# Designing a nanobody against an HTH arsR-type protein

The target was an HTH arsR-type domain-containing protein from Bacillota, possibly a single domain of it.

Target sequence: MLEGVKIEALSRLFKVFGEPTRIKILWALNVHELCVLDICEVLDMTKSAVSHQLSTLKEAKLVKSRREGKEVYYSLDDEHVKEIFETGIVHVSHRCREGEKE

Starting nanobody, numbered sequentially along the chain: EVQLVESGGGLVQAGGSLRLFCAASGFTVSSAVIAWLRQAPGKRREWVALINTEGQLLYADSVKDRFTISRDNAKNTVSLQMNSLKPEDTAIYFCARVDRGRVDLWGQGTQVTVSS

Structure prediction before any mutation:
């Protein structure tokens, strides 16, 4: 049985999760930890746009950061976030198909 | 000694294909995160493709659906299949080992030139 507070938190989590640009960032970080500039290059986005999205994701506890030297590196916040994301991918992805001929 | 050695670069016509190879020695590729990066003249190095220890793949948007990274554990190699090549793909391609978002081992690079 879900309490109202947990319903609100879960709803908020999925609203943040459910934006296409944020999905692209989460996928990149699911594959490997990246700094802001690397995310910009992988996704062809500006530093300002990526930083804004990362701030939103961090506030929602979907990503975490660490500083190493002058760079800040981002990764998925924990294994639960990774599991949610991968399960969602499996659900929407199917069978293979066409790419198998490569 | 621990090293990465790229091969397979060359000159190819636009629309053509080329396959790059990266041979690792001194460590097992399946236990490492391996990436391809490239550097065009006068440009910064940029990520092209990455394969993590779980076999999950990441591609730069500019090469998505044209390039395929793969790993051959028996030969201890990682390869990059490049299809539908464009003049913009002209660069030196580097194989790299990545640890927590940073490259800790670089190959020497192999030149890819795509002519129109």
């Amino acid at each position: 049985m879900l309490e109202g507070v947990k319903i609100e938190a879960l709803s908020r989590l999925f609203k943040v999760f459910g934006e296409p640009t944020r999905i692209k960032i989460l996928w990149a970080l699911n594959v490997h930890e990246l700094c802001v500039l690397d995310i910009c290059e992988v996704l062809d986005m500006t530093k300002s746009a990526v930083s804004h999205q990362l701030s939103t994701l961090k506030e929602a506890k979907l990503v975490k950061s660490r500083r190493e030297g002058k760079e800040v590196y981002y990764s998925l916040d924990d294994e639960h976030v990774k599991e949610i994301f991968e399960t969602g991918i499996v659900h929407v992805s199917h069978r293979c198909r066409e790419g198998e001929k490569e | 000694e621990v090293q990465l050695v790229e091969s397979g670069g060359g000159l190819v016509q636009a629309g053509g294909s080329l396959r790059l190879f990266c041979a690792a020695s001194g460590f097992t590729v399946s236990s490492a995160v391996i990436a391809w990066l490239r550097q065009a003249p006068g440009k910064r190095r940029e990520w092209v493709a990455l394969i993590n220890t779980e076999g999950q793949l990441l591609y730069a948007d500019s090469v998505k659906d044209r390039f395929t990274i793969s790993r051959d554990n028996a030969k201890n190699t990682v390869s990059l299949q490049m299809n539908s090549l464009k003049p913009e793909d002209t660069a030196i391609y580097f194989c790299a080992r990545v640890d927590r978002g940073r490259v800790d081992l670089w190959g020497q690079g192999t030149q890819v030139t795509v002519s129109s």

All structures and binding outcomes described here are computational predictions, and none has been measured.

## CDR2 and its neighbors

Step 1 made two substitutions in CDR2, L to R at position 50 and Y to E at position 59. L50 had packed against the target's H32, while Y59 only grazed its V42. The pair was predicted to destabilize the complex severely relative to the starting design, which remained the reference. No reliable pose emerged. Placing charges beside a partly nonpolar surface may have been costly, but either substitution could have been responsible.

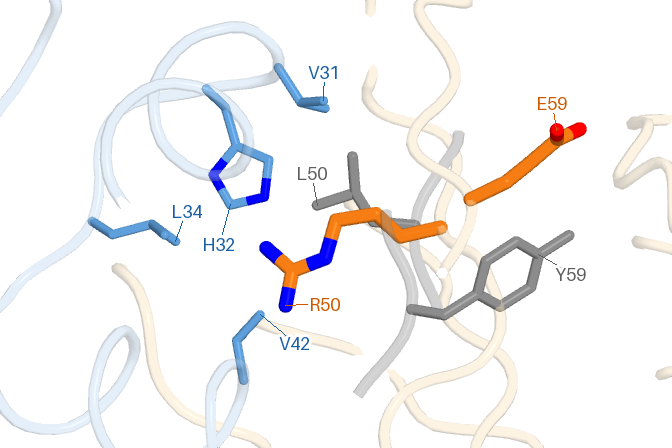
L to R at position 50 and Y to E at position 59 near target V31, H32, L34 and V42, with old side chains gray, new ones orange and target residues blue. Only one of the repeated predictions is pictured each time, with dashes for its possible hydrogen bonds; the text follows the consensus of the predictions, so the two can differ.

Step 2 changed L to T at position 57, where the leucine had brushed the target's W27 and V31. Predicted binding was essentially unchanged, and the reference stayed. Threonine made equally faint contact, suggesting that this side chain contributed little. Elsewhere, the binder's Q56 and R100 picked up packing on target W27 and R66, respectively, to no evident benefit.

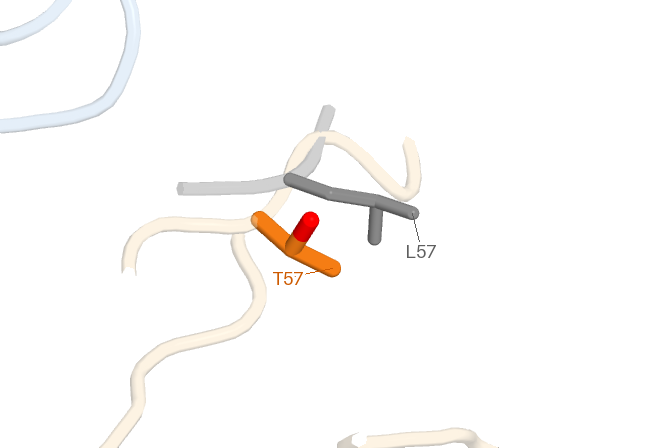
L to T at position 57, with no target residue close enough to draw.

Next door, step 3 substituted L to V at position 58. This leucine had nestled against target A28, V31 and V42. The result was a large predicted loss, and valine was dropped. The variant could not be placed with confidence. Valine is shorter and branches closer to the backbone, so it probably fitted this hydrophobic patch poorly.

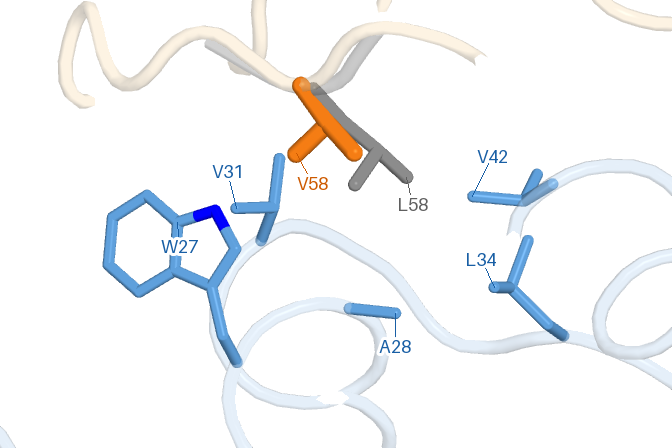
L to V at position 58, laid onto the reference pose near target A28, V31 and V42.

## CDR3 and its CDR2 partners

Step 4 combined L to T at position 50 with R to Q at position 100. L50 had rested on target H32. R100, in CDR3, had hydrogen-bonded through its backbone to target R66, bringing two positive charges close together. Predicted binding was sharply reduced, so neither substitution was kept. Without a trustworthy pose, poorer packing at position 50 could not be separated from an effect at position 100.

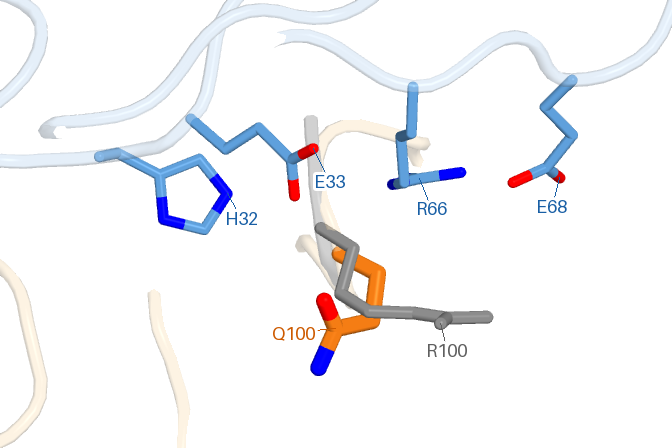
R to Q at position 100, laid onto the reference pose near target H32, E33, R66 and E68.

Step 5 changed only R to K at position 100, the residue whose backbone held target R66. Predicted binding stayed level, and arginine was retained. Lysine preserved the hydrogen bond, as expected for a main-chain contact. The close approach of like charges disappeared without a gain, so that repulsion was probably minor.

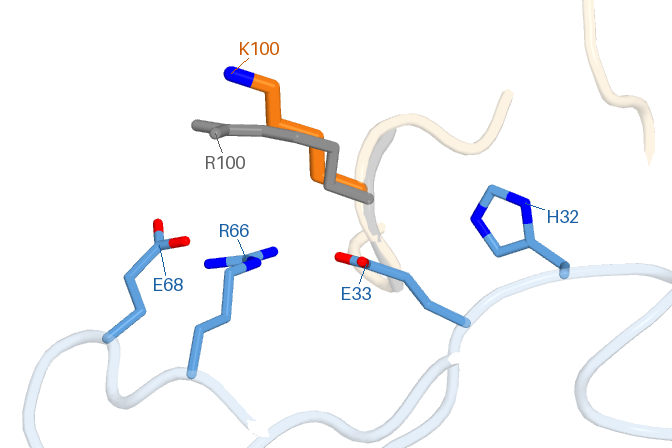
R to K at position 100, near target H32, E33, R66 and E68.

In step 6, Q to R at position 56 accompanied R to W at position 102. Q56 had packed on target V31 and hydrogen-bonded to E86. R102 had lain against target E68 and Y73, forming a salt bridge with the glutamate. A large predicted loss ruled the pair out, and no dependable pose was found. Tryptophan cannot form that salt bridge, and arginine might have been repelled by target K82, but neither explanation was isolated.

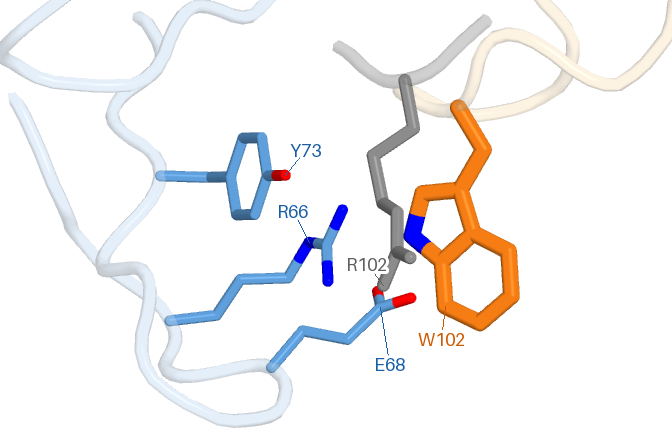
R to W at position 102, laid onto the reference pose near target R66, E68 and Y73.

Step 7 paired G to H at position 101 with R to V at position 102. The glycine's backbone had hydrogen-bonded to target H32, and R102 had engaged target E68 and Y73. There was no appreciable change in predicted binding, and the reference held. H101 hydrogen-bonded to target E33 and R66 and packed on E68 and Y73, whereas V102 made no lasting contact. The binder's R100 took over the backbone bond to H32, while its W47 lost contact with target D38 and its V98 with H32. Histidine may have filled the role that arginine vacated, balancing the losses.

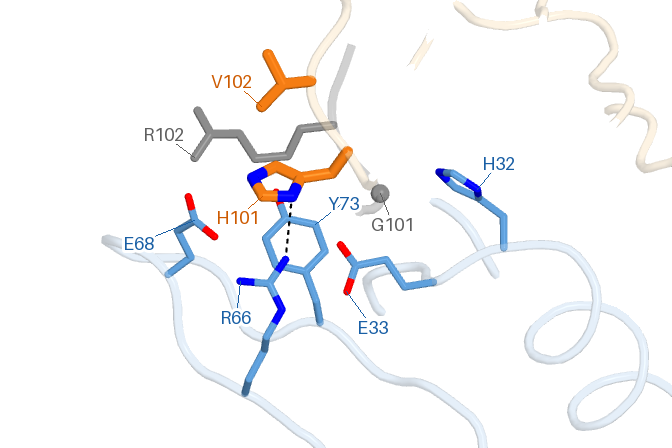
G to H at position 101 and R to V at position 102, near target H32, E33, R66, E68 and Y73.

## The patch around target V31 and H32

Step 8 tried L to I at position 58, the leucine contacting target A28, V31 and V42. This was predicted to destabilize the complex greatly, and leucine stayed. No credible pose was obtained. Isoleucine matches leucine in size and hydrophobicity but, like valine, branches at the beta carbon. Together, the two substitutions suggested that the patch was selective for shape.

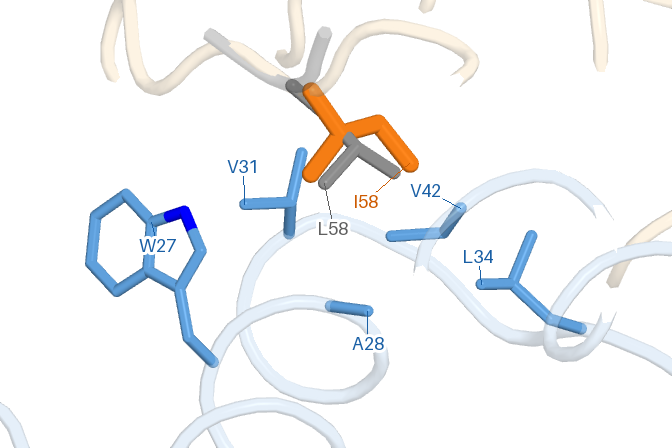
L to I at position 58, near target A28, V31 and V42.

Step 9 introduced G to R at position 101, where glycine had made its backbone bond to target H32. Predicted binding was reduced, and the substitution was discarded. R101 packed on target Y73. The binder's R100 traded its backbone bond to target R66 for one to H32, and its W47 lost both packing and a hydrogen bond with target D38. The long side chain may have shifted the loop without supplying the compensating hydrogen bonds that histidine had made.

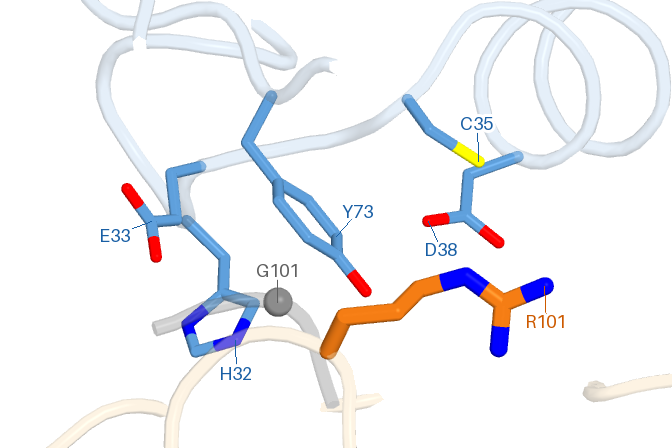
G to R at position 101, near target H32, E33, D38 and Y73.

Step 10 enlarged another CDR3 residue, V to Y at position 98. The valine had packed against target H32. The complex was predicted to be about as stable as before, so the reference stood. Tyrosine also packed on H32, while the binder's W47 lost its hydrogen bond to target D38. There appeared to be room for a ring but little to gain from it.

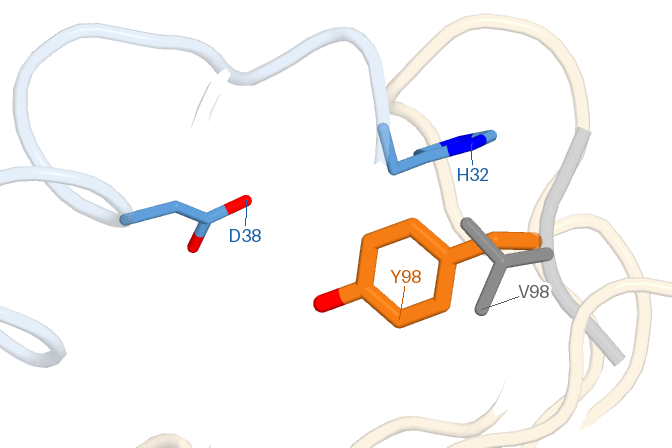
V to Y at position 98, near target H32 and D38.

With step 11 came L to Y at position 57, on the fringe of target W27 and V31. Predicted binding hardly moved, and tyrosine was not adopted. It touched the same residues just as lightly. Since both smaller and larger replacements were tolerated, this side chain probably pointed mostly away from the target.

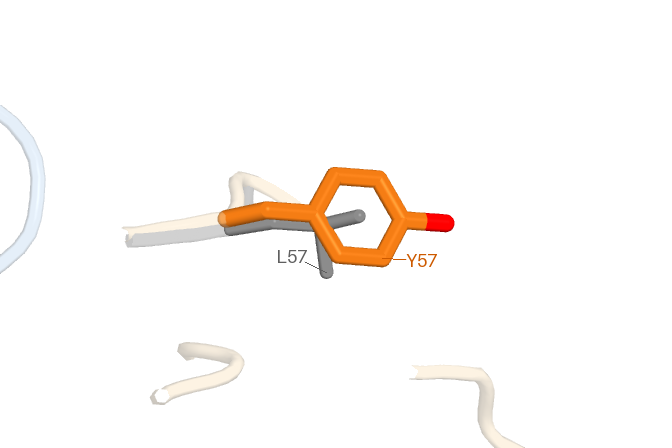
L to Y at position 57, with no target residue near enough to appear.

Step 12 moved to CDR1 with V to R at position 33, another valine packed against target H32. Predicted binding fell steeply, and the valine was kept. The variant had no convincing pose. A long, charged side chain likely could not fit where a compact nonpolar one had met the histidine ring.

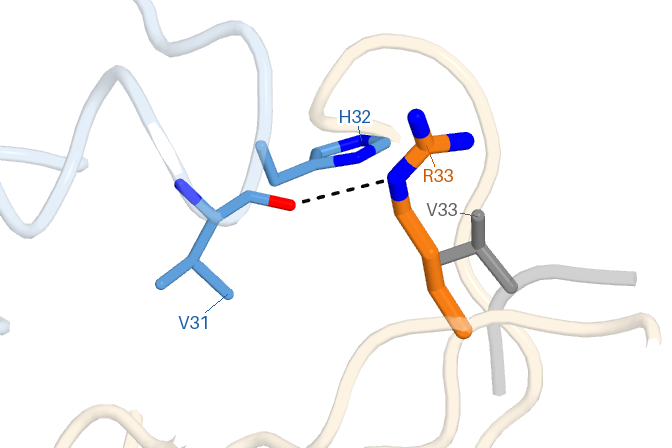
V to R at position 33, near target V31 and H32.

Step 13 added a single methyl group, G to A at position 101, at the backbone contact with target H32. The outcome was a predicted loss, leaving the reference in place. Alanine kept the hydrogen bond and added packing on target E33 and Y73, so the contacts did not explain the result. Glycine may have allowed a backbone geometry that other residues adopt only at a cost, one that histidine's extra bonds perhaps repaid.

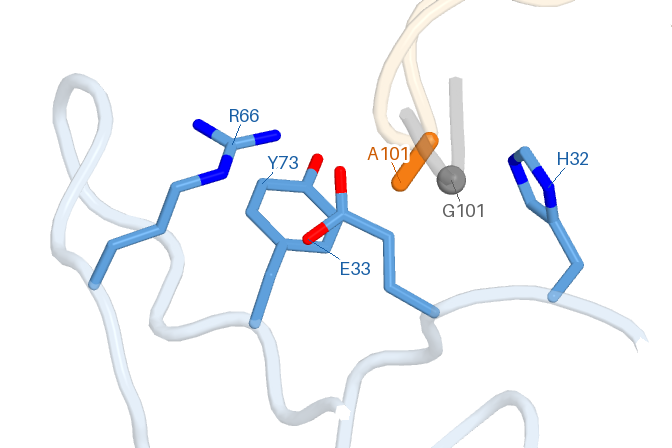
G to A at position 101, near target H32, E33, R66 and Y73.

## CDR2 along the target's helices

Step 14 joined L to P at position 50 with Y to H at position 59, replacing the residues that packed on target H32 and skimmed V42. The combination was predicted to destabilize the complex badly and was set aside. Its pose was unresolved. Proline lacks a backbone NH and could have distorted the strand leading into CDR2. All three variants at position 50 had fared poorly, though each carried a second substitution.

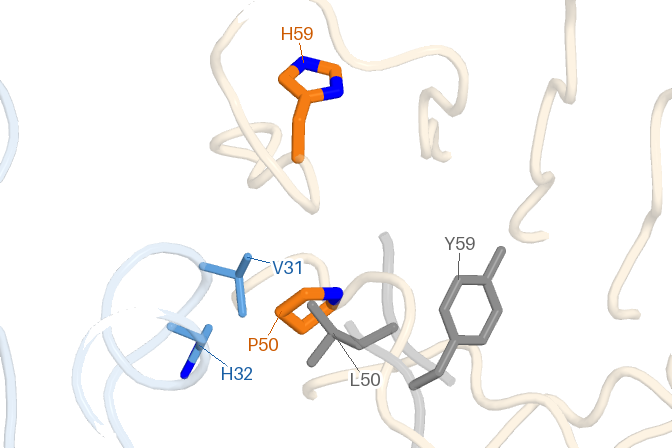
L to P at position 50 and Y to H at position 59, near target V31 and H32.

Step 15 brought together Q to L at position 56 and R to K at position 102. Q56 had contacted target V31 and E86, and R102 had contacted target E68 and Y73. Predicted binding was improved, and this variant became the reference. L56 gave up the glutamine's contacts and packed on target W27, while K102 kept the E68 salt bridge and the packing on Y73. The binder's L57 gained a backbone hydrogen bond to W27, its E46 packed on target E41, and its D61 was no longer close to the like-charged target D44. CDR2 may have settled better against W27, although neither substitution could be credited alone.

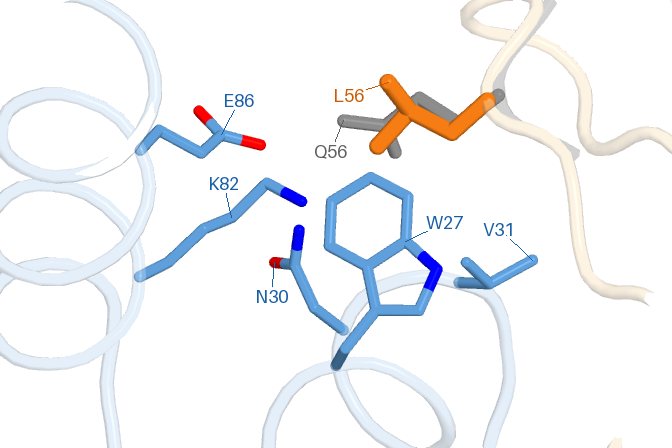
Q to L at position 56, near target W27, V31, K82 and E86.

Step 16 changed L to N at position 56, the leucine now resting on target W27. This was predicted to stabilize the complex further, and the new reference carried N56 and K102. Asparagine still packed on W27. The binder's R100 gained a backbone hydrogen bond to target H32, while its L50 lost contact with that histidine. A compact polar side chain may have suited a site near the charged target residues K82 and E86, but it formed no hydrogen bond to the target that would explain the gain.

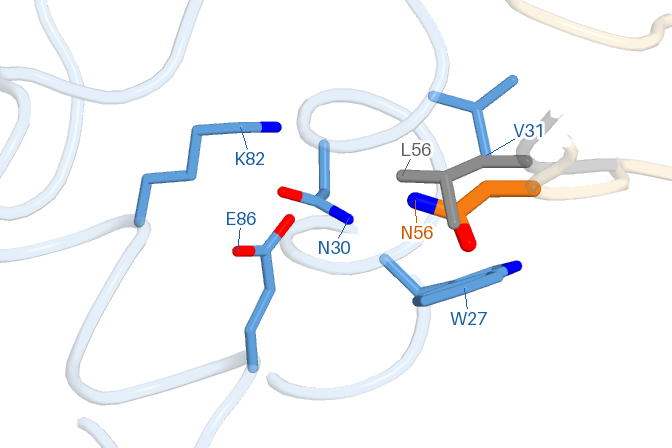
L to N at position 56, near target W27, N30, K82 and E86.

Step 17 combined L to F at position 58 with R to D at position 100. L58 had packed on target A28, V31 and V42, while R100 had packed on target R66 and made backbone bonds to H32 and R66. A large predicted loss followed, and neither substitution was retained. No pose could be trusted. The ring may have overfilled a patch already sensitive to shape, though aspartate could also have been repelled by target E33 and E68.

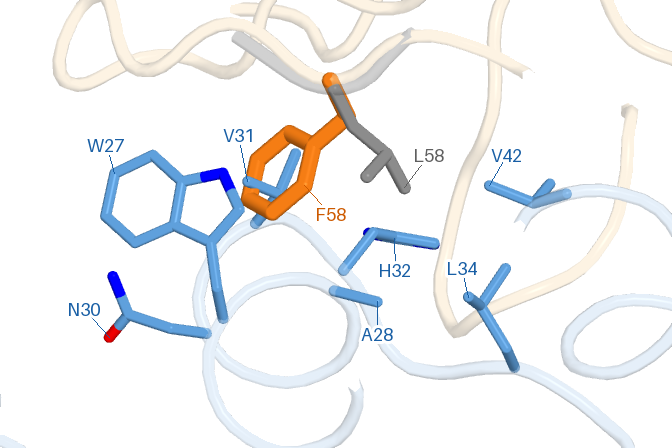
L to F at position 58, laid onto the reference pose near target A28, V31 and V42.

## What this target wants from a binder

The best design came from step 16 and differed from the start by Q to N at position 56 and R to K at position 102. Its predicted binding was greatly improved overall, with moderate confidence in the modelled interface.

Final sequence: EVQLVESGGGLVQAGGSLRLFCAASGFTVSSAVIAWLRQAPGKRREWVALINTEGNLLYADSVKDRFTISRDNAKNTVSLQMNSLKPEDTAIYFCARVDRGKVDLWGQGTQVTVSS

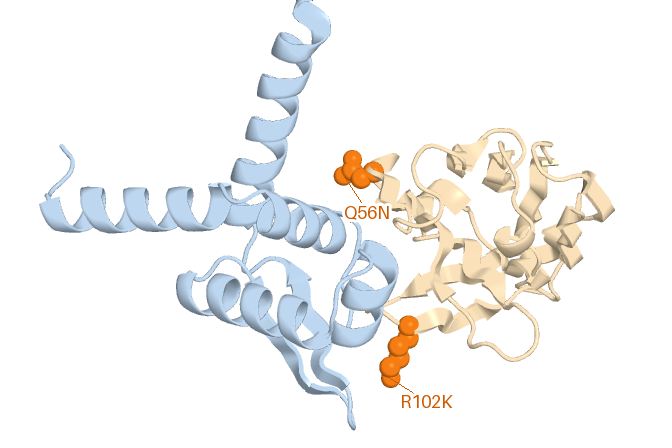
The final complex, with the target pale blue, the binder pale orange and side chains that differ from the start as orange spheres.

The predictions favored leucine at binder position 58, against target A28, V31 and V42, and compact V33 against target H32. They preferred asparagine to leucine at position 56, beside target W27. In CDR3, they favored glycine at position 101, backbone bonds to target H32 and R66, and a positive residue at position 102 facing target E68 and Y73. Binder positions 57 and 98 tolerated the replacements tried, and position 100 accepted lysine.

Several binder contacts were never tested by substitution but persisted in the final model: W47 with target D38 and V42, N52 with V31, E54 with K82, and D61 with the V42 backbone.

The predictions argued against beta-branched residues at position 58, arginine at position 33, and alanine or arginine alone at position 101. Replacing L50, or removing the positive charge at position 100, also looked risky, although that evidence came only from paired substitutions.